# Binder variants against ketopantoate hydroxymethyltransferase

The binder covers a largely hydrophobic surface of ketopantoate hydroxymethyltransferase from Bacillales: an exposed strand edge, with a helix on one side and a second strand and loop on the other.

Target sequence: MITSHYLNEMATFTRGKVQKVVLNGSYEITGFQIKEVSEEELIMQYMVPNGSVAEITLLELKDSADQVISTNVVNVPITADSLLLHTIKLLEG

Starting binder, 91 residues: SAFRRLFRLFRPRLRSLRETVRFRIRERIETRQGGAELEIETGLAEASYDPRDDRLRITIEPQQIFRFSGEDERLRRALRRNVRRFRRLLQ

The predicted pose of the binder on its target:
Amino acid sequence: MITSHYLNEMATFTRGKVQKVVLNGSYEITGFQIKEVSEEELIMQYMVPNGSVAEITLLELKDSADQVISTNVVNVPITADSLLLHTIKLLEG
Amino acid sequence: SAFRRLFRLFRPRLRSLRETVRFRIRERIETRQGGAELEIETGLAEASYDPRDDRLRITIEPQQIFRFSGEDERLRRALRRNVRRFRRLLQ
């Protein structure tokens, strides 16, 4: 059974890979207000400014080589400056 | 699909454990605008490493769970649109 120590290492490794958020294939966010690991969870917080996109339809996390780490198809209207709390949690199987 | 690259990078570390290892990844996005929140839990991936054949098996179960709180009608409408979009994609 994988230990919490190794889950923490995998979350920490993931933190090291995440470089940017890309919205709708084109709008990039590189400034994270929070990008931290707590126990087995990567916690990210970033701002989507009003006027950047009318709505989020695709949300990608990418590494420094522009390779996709995660992809989310969503529908989130951006009607004001929006704070996104984005978490990736590793769990025992 | 989204975590496949990271899972492949994990394999050497999993191999050193010399036992079958299973773990899951859950991704969640919460959006706050004014006094309202929309929470979308968007992905669950399960990975299993089998040291007998040195294979890392990854199952990604796309799943969206929608939770809404607050008094923002535009976010409430966004929730309803996401449900309708899922129905059309399942056709």
């Amino acid at each position: 059974m994988i230990t919490s120590h190794y889950l923490n290492e995998m979350a920490t490794f993931t933190r090291g890979k995440v470089q940017k958020v890309v919205l709708n294939g084109s709008y990039e966010i590189t400034g994270f207000q929070i990008k931290e690991v707590s126990e087995e969870e990567l916690i990210m917080q970033y701002m989507v400014p009003n006027g950047s996109v009318a709505e989020i339809t695709l949300l990608e996390l990418k590494d420094s080589a522009d390779q996709v780490i995660s992809t989310n198809v969503v529908n989130v209207p951006i009607t004001a400056d929006s704070l996104l709390l984005h978490t990736i949690k590793l769990l025992e199987g | 699909s989204a975590f496949r690259r990271l899972f492949r990078l994990f394999r050497p570390r999993l191999r050193s454990l010399r036992e079958t290892v299973r773990f899951r990844i859950r991704e969640r996005i919460e959006t706050r605008q004014g006094g309202a929140e929309l929470e979308i839990e968007t992905g669950l991936a399960e990975a299993s490493y089998d040291p007998r054949d040195d294979r890392l098996r990854i199952t990604i179960e796309p799943q969206q769970i929608f939770r809404f709180s607050g008094e923002d009608e535009r976010l409430r409408r966004a929730l309803r649109r996401n449900v309708r979009r899922f129905r059309r994609l399942l056709q």

The binder's first strand pairs with target residues L83 to G93. Its first helix lies against target Y6, M10 and F13, and its second helix meets target N75 to T79. All structures and effects on binding here are computed, not measured. Each variant is compared with the parent, the best design up to that point.

## V21Y/R32F/L38M

On the binder's first strand, V21 packs against target I2, and R32 pairs through its backbone with target L83. L38, on the second strand, only grazes target V76. Predicted affinity decreases sharply. The variant has no reliable pose, and the loss cannot be assigned to any one swap.

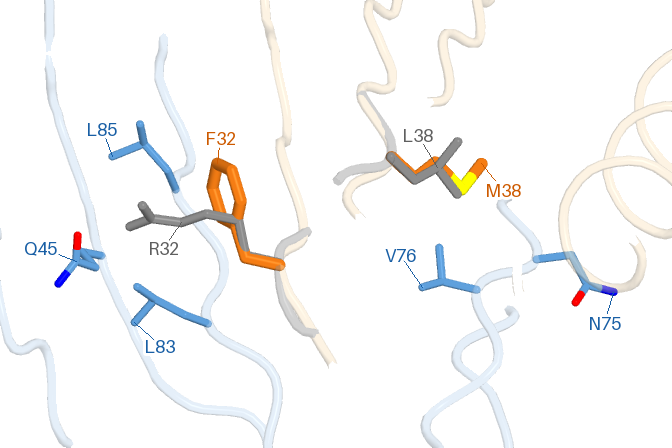
R32F and L38M near target Q45, V76, L83 and L85, with old side chains gray, new ones orange and target residues blue. In every panel, a dashed line is a polar contact in that particular model; a bond that most other predictions lack is treated as absent in the text.

## E27Q

Binder E27, midway along the first strand, hydrogen bonds to target S70, N72 and H86 and rests against H86 and I88. The swap is predicted to weaken binding greatly. Glutamine removes the charge and turns an acceptor into a donor, which might disturb this polar cluster, but there is no dependable pose to check.

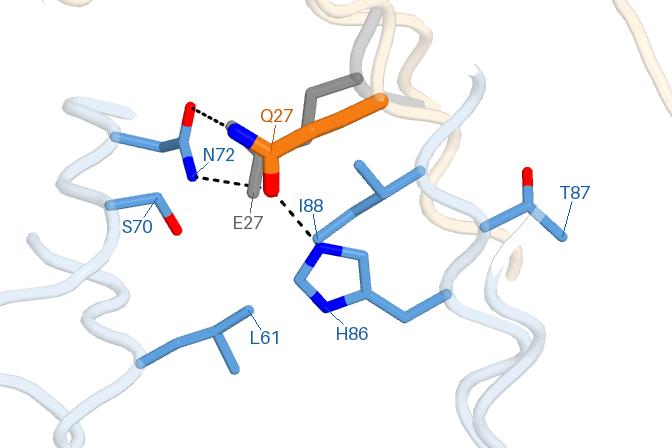
E27Q with target S70, N72, H86 and I88.

## R85I

Binder R85, in the second helix, hydrogen bonds to the backbone of target V74 and lies against N75. Predicted affinity increases, and R85I is carried forward. Isoleucine packs against target V73 and V74, suggesting that these valines are better served by a compact hydrophobic partner than by a flexible, charged one.

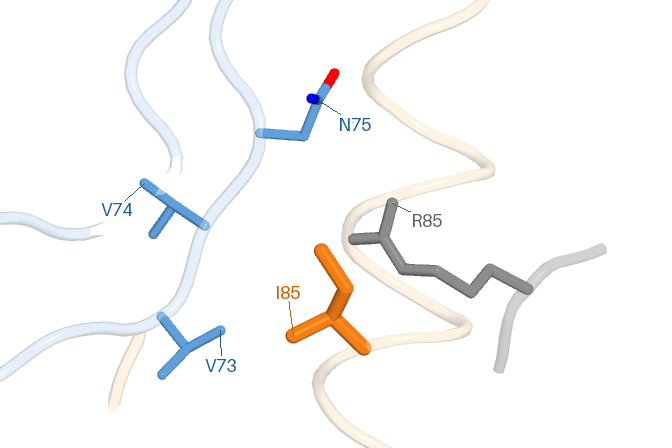
R85I with target V73, V74 and N75.

## S16R/I25V/R26E

Binder S16, in the first helix, has no consistent target contact. On the first strand, I25 packs against target L90, while R26 pairs with the backbone of target K89, close to its positive charge. The combination is computed to be unfavorable. R16 finds no steady partner, V25 still meets L90, and E26 keeps the pairing while touching target L91. The smaller valine may cover L90 less well, but the swaps are not separated here.

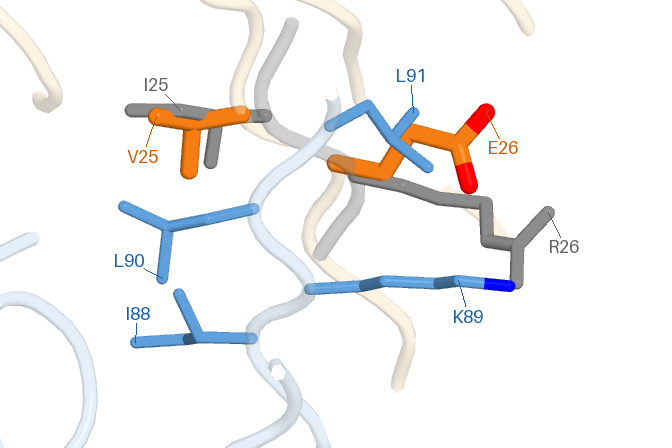
I25V and R26E with target K89, L90 and L91.

## R26E

On its own, this swap reverses the binder's charge beside target K89. Predicted affinity is essentially unchanged, and the parent stays. E26 retains the backbone bond and packs against target L91, so the charge repulsion seems to cost little. The preceding loss therefore probably involves S16R, I25V or the combination.

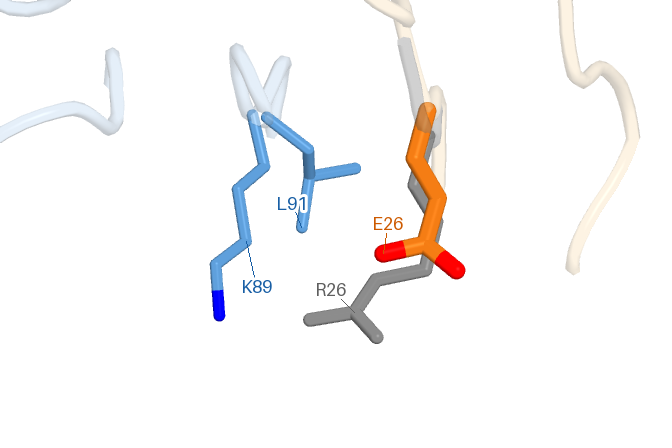
R26E with target K89 and L91.

## E27I

Isoleucine replaces the binder glutamate that bonds to target S70, N72 and H86. This is computed to be strongly unfavorable, with no trustworthy pose. A hydrocarbon side chain cannot make those hydrogen bonds and would plausibly leave the polar groups covered but unsatisfied.

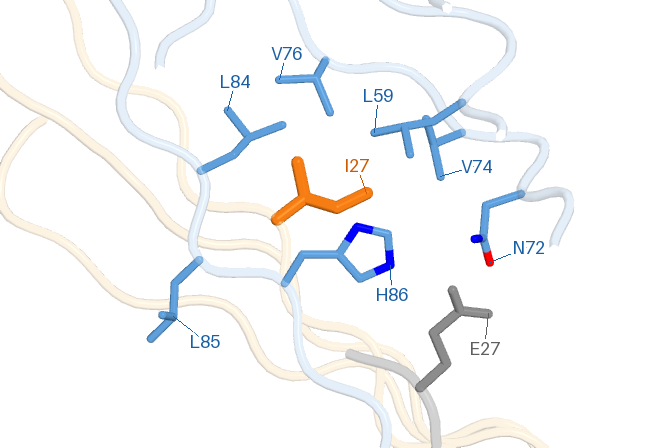
E27I laid onto the earlier design's pose, with target L59, N72, V74 and H86.

## R13I/Q33R/L89Q

Binder R13, in the first helix, rests on target F13. Q33, at the end of the first strand, bonds to target T79, S82 and the P77 backbone, while L89 in the second helix just brushes target V73. Together the swaps are predicted to boost binding, and all three join R85I in the parent.

I13 packs against target E9, M10 and F13, R33 keeps the same hydrogen-bond partners, and Q89 remains peripheral. Broader packing on the target helix is a plausible cause, though no swap is tested alone.

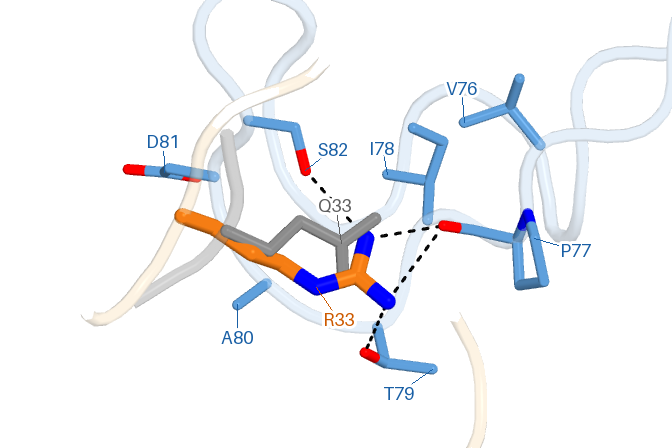
Q33R with target P77, T79 and S82.

## R32L

Binder R32 contacts the target through its backbone bond with L83. Leucine here is predicted to diminish binding greatly. Yet L32 keeps that bond and adds packing against target Q45, L83 and L85. Elsewhere on the strand, binder I29 loses target L84 and T31 loses V76. The new packing may come at the expense of the strand's fit, though the contacts do not explain so large a drop.

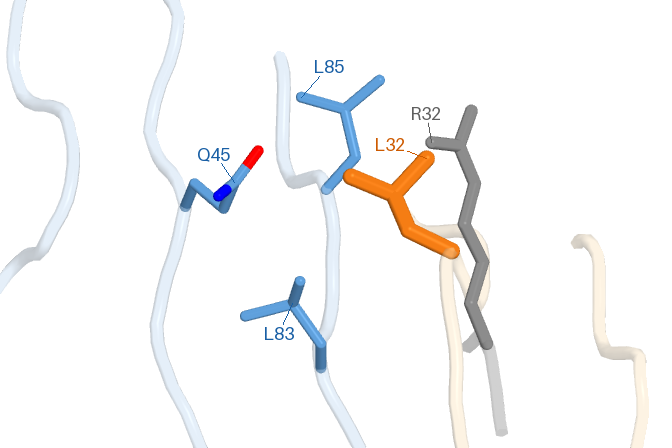
R32L with target Q45, L83 and L85.

## L17N/R32M/Q89S

Binder L17, in the first helix, packs against target I2 and Y6. R32 pairs with target L83, and Q89 grazes V73. Predicted affinity falls steeply. N17 scarcely reaches Y6, S89 has no steady contact, and M32 packs much as leucine did, again with I29 losing L84. Either the lost packing at 17 or the change at 32 could be responsible. Every variant with a hydrophobic residue at 32 fares badly, but only leucine is isolated.

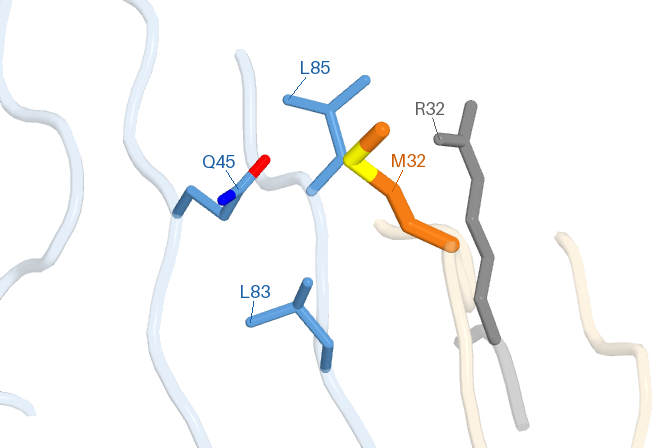
R32M with target Q45, L83 and L85.

## R24E

On the binder's first strand, R24 pairs with and packs against target L91, and also bonds to the E92 backbone. The swap has no appreciable effect on predicted binding and is not kept. E24 loses the E92 bond but preserves both interactions with L91, suggesting that the positive charge is dispensable.

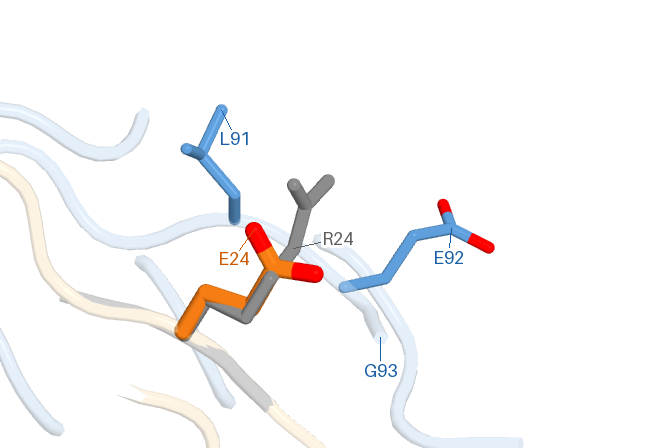
R24E with target L91, E92 and G93.

## S1Y

S1, at the binder's N-terminus, makes no lasting target contact. Computed affinity stays about level, so serine remains. Tyrosine only skims target T71 and N72, probably too loosely to matter.

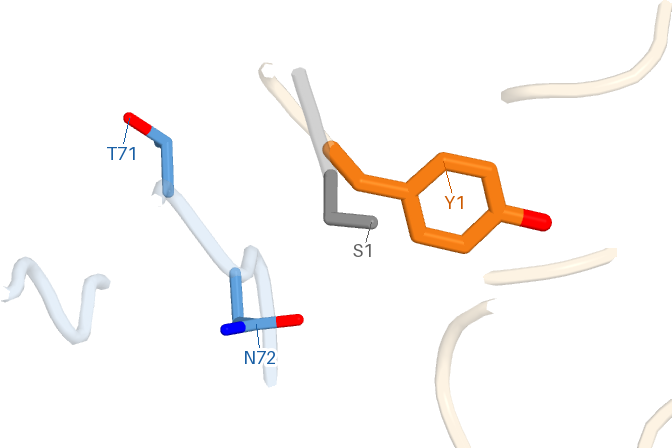
S1Y with target T71 and N72.

## F23Y/E30Q/L38M

Binder F23 packs against target M10 and L90, E30 pairs with the backbone of target L85, and L38 lightly touches N75 and V76. The set is computed to be neutral and is not adopted. Y23 keeps M10 but loses L90, Q30 adds packing on L85, and M38 settles against V76. Small gains and losses may cancel.

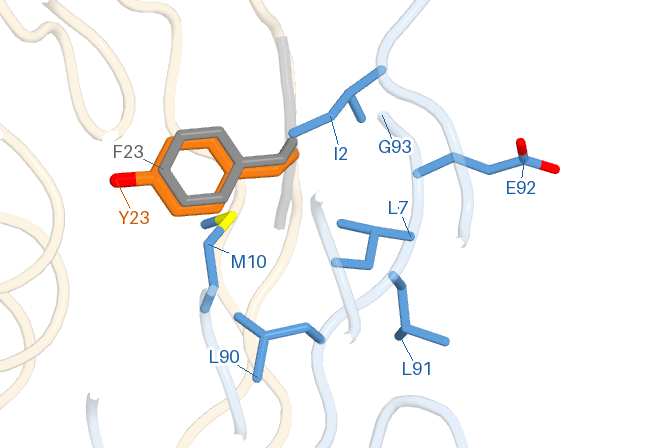
F23Y with target I2, L7, M10 and L90.

## R33I

Binder R33 hydrogen bonds to target T79, S82 and the P77 backbone. The swap is predicted to weaken binding. I33 packs against P77 but makes none of those bonds. Since both glutamine and arginine make them, this loop appears to prefer a long polar side chain.

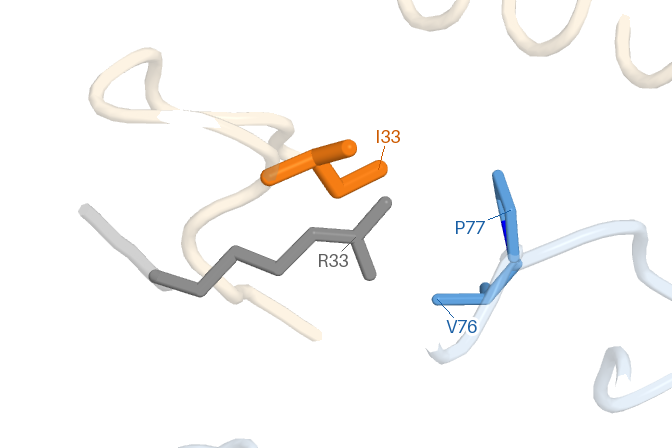
R33I with target V76 and P77.

## E27Q in the R13I/Q33R/R85I/L89Q parent

Binder E27 still bonds to target S70, N72 and H86 in this parent. Predicted affinity holds roughly steady, and glutamate stays. Q27 keeps the same hydrogen-bond partners, so the charge is not essential here. The same swap is computed to be very costly in the starting design; the improved interface may absorb a change that the original cannot.

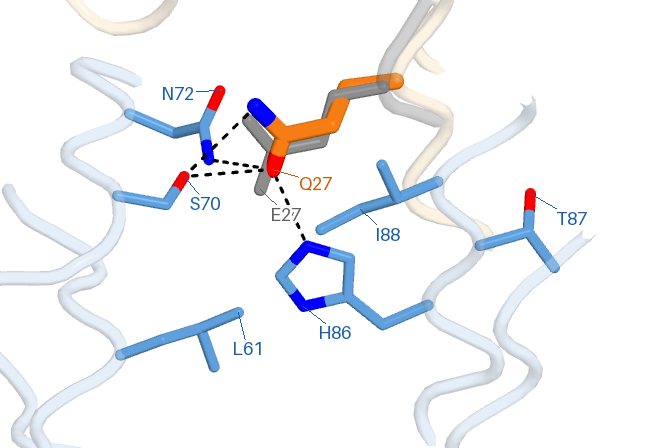
E27Q with target S70, N72, H86 and I88.

## T42L

Binder T42, on the second strand, makes only marginal contact with target N72 in the parent. Leucine is predicted to strengthen binding and is carried forward. L42 packs against N72, while binder I29 gives up its contact there. The longer side chain probably fills the space over N72 better.

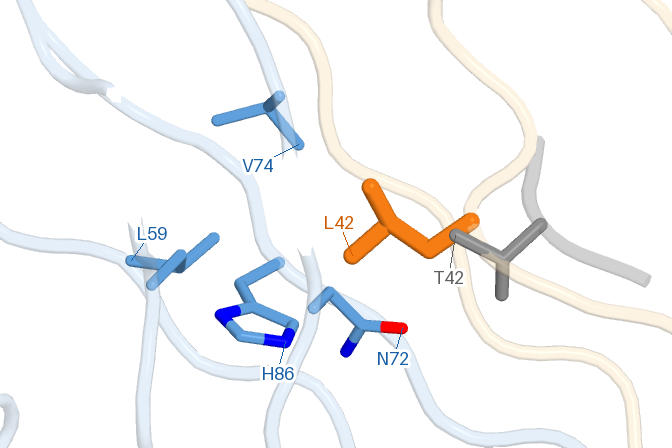
T42L with target L59, N72, V74 and H86.

## L9A

Binder L9, in the first helix, packs against target F13 and K17. Predicted affinity decreases markedly. Alanine still touches F13 but no longer reaches K17, and distant binder residues R32 and R33 lose bonds to the target L83 and P77 backbones. Leucine's bulk may help seat the whole binder.

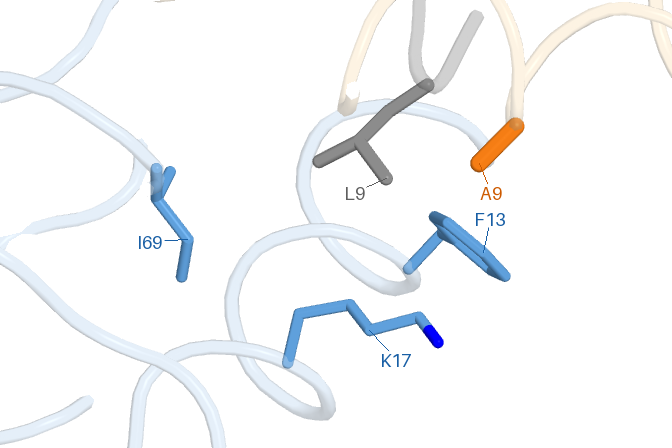
L9A with target F13, K17 and I69.

## R24I

Isoleucine replaces the binder arginine that pairs with target L91 and reaches the E92 backbone. The swap is computed to be highly unfavorable, and no reliable pose emerges. Because glutamate is tolerated, lost positive charge is an unlikely cause. The position may need a polar or more flexible side chain, but no contacts are available to show this.

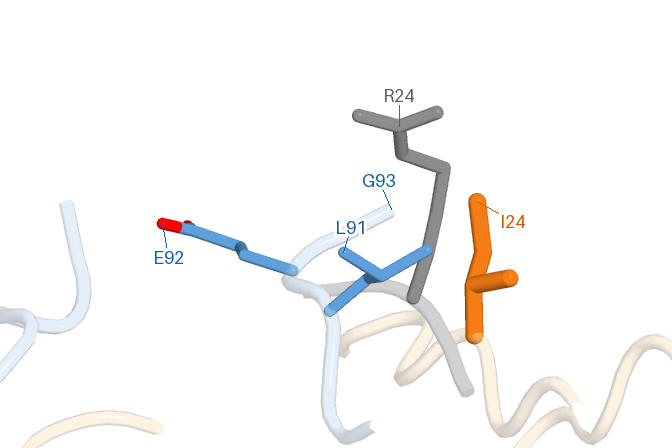
R24I with target L91, E92 and G93.

## The resulting design

The best design carries R13I/Q33R/T42L/R85I/L89Q. Its predicted binding is far stronger than that of the start, and its interface is modelled with confidence.

Final sequence: SAFRRLFRLFRPILRSLRETVRFRIRERIETRRGGAELEIELGLAEASYDPRDDRLRITIEPQQIFRFSGEDERLRRALRRNVRIFRRQLQ

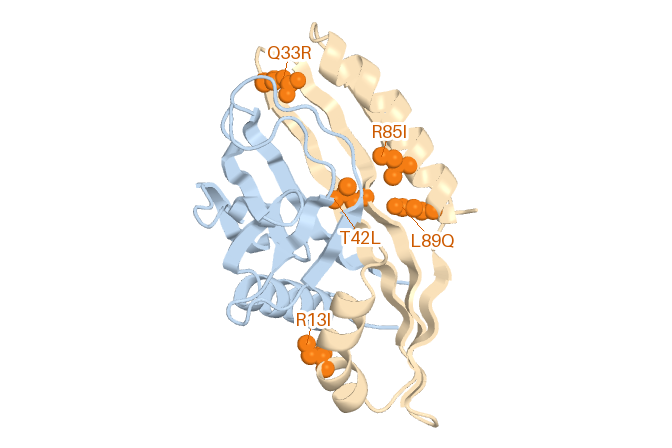
The final complex, with the target pale blue, the binder pale orange and side chains that differ from the start as orange spheres.

## What this target wants from a binder

The predictions favor a strand paired along target L83 to G93 through binder positions 22, 24, 26, 28, 30 and 32, with hydrophobic packing on both flanks. Against the target helix, they favor leucine over alanine at binder position 9. I13, L17 and F23 also pack there, though their separate contributions are untested. On the other flank, they favor L42 against target N72 and I85 against target V73 and V74.

The polar sites are predicted to need hydrogen-bonding partners: glutamate at binder 27 for target S70, N72 and H86, with glutamine tolerated only in the later parent, and arginine or glutamine at 33 for target P77, T79 and S82. Charge reversal at 24 or 26 makes little computed difference. The predictions argue against isoleucine at 24, 27 or 33, and against replacing R32 with a hydrophobic residue, even when it adds contacts.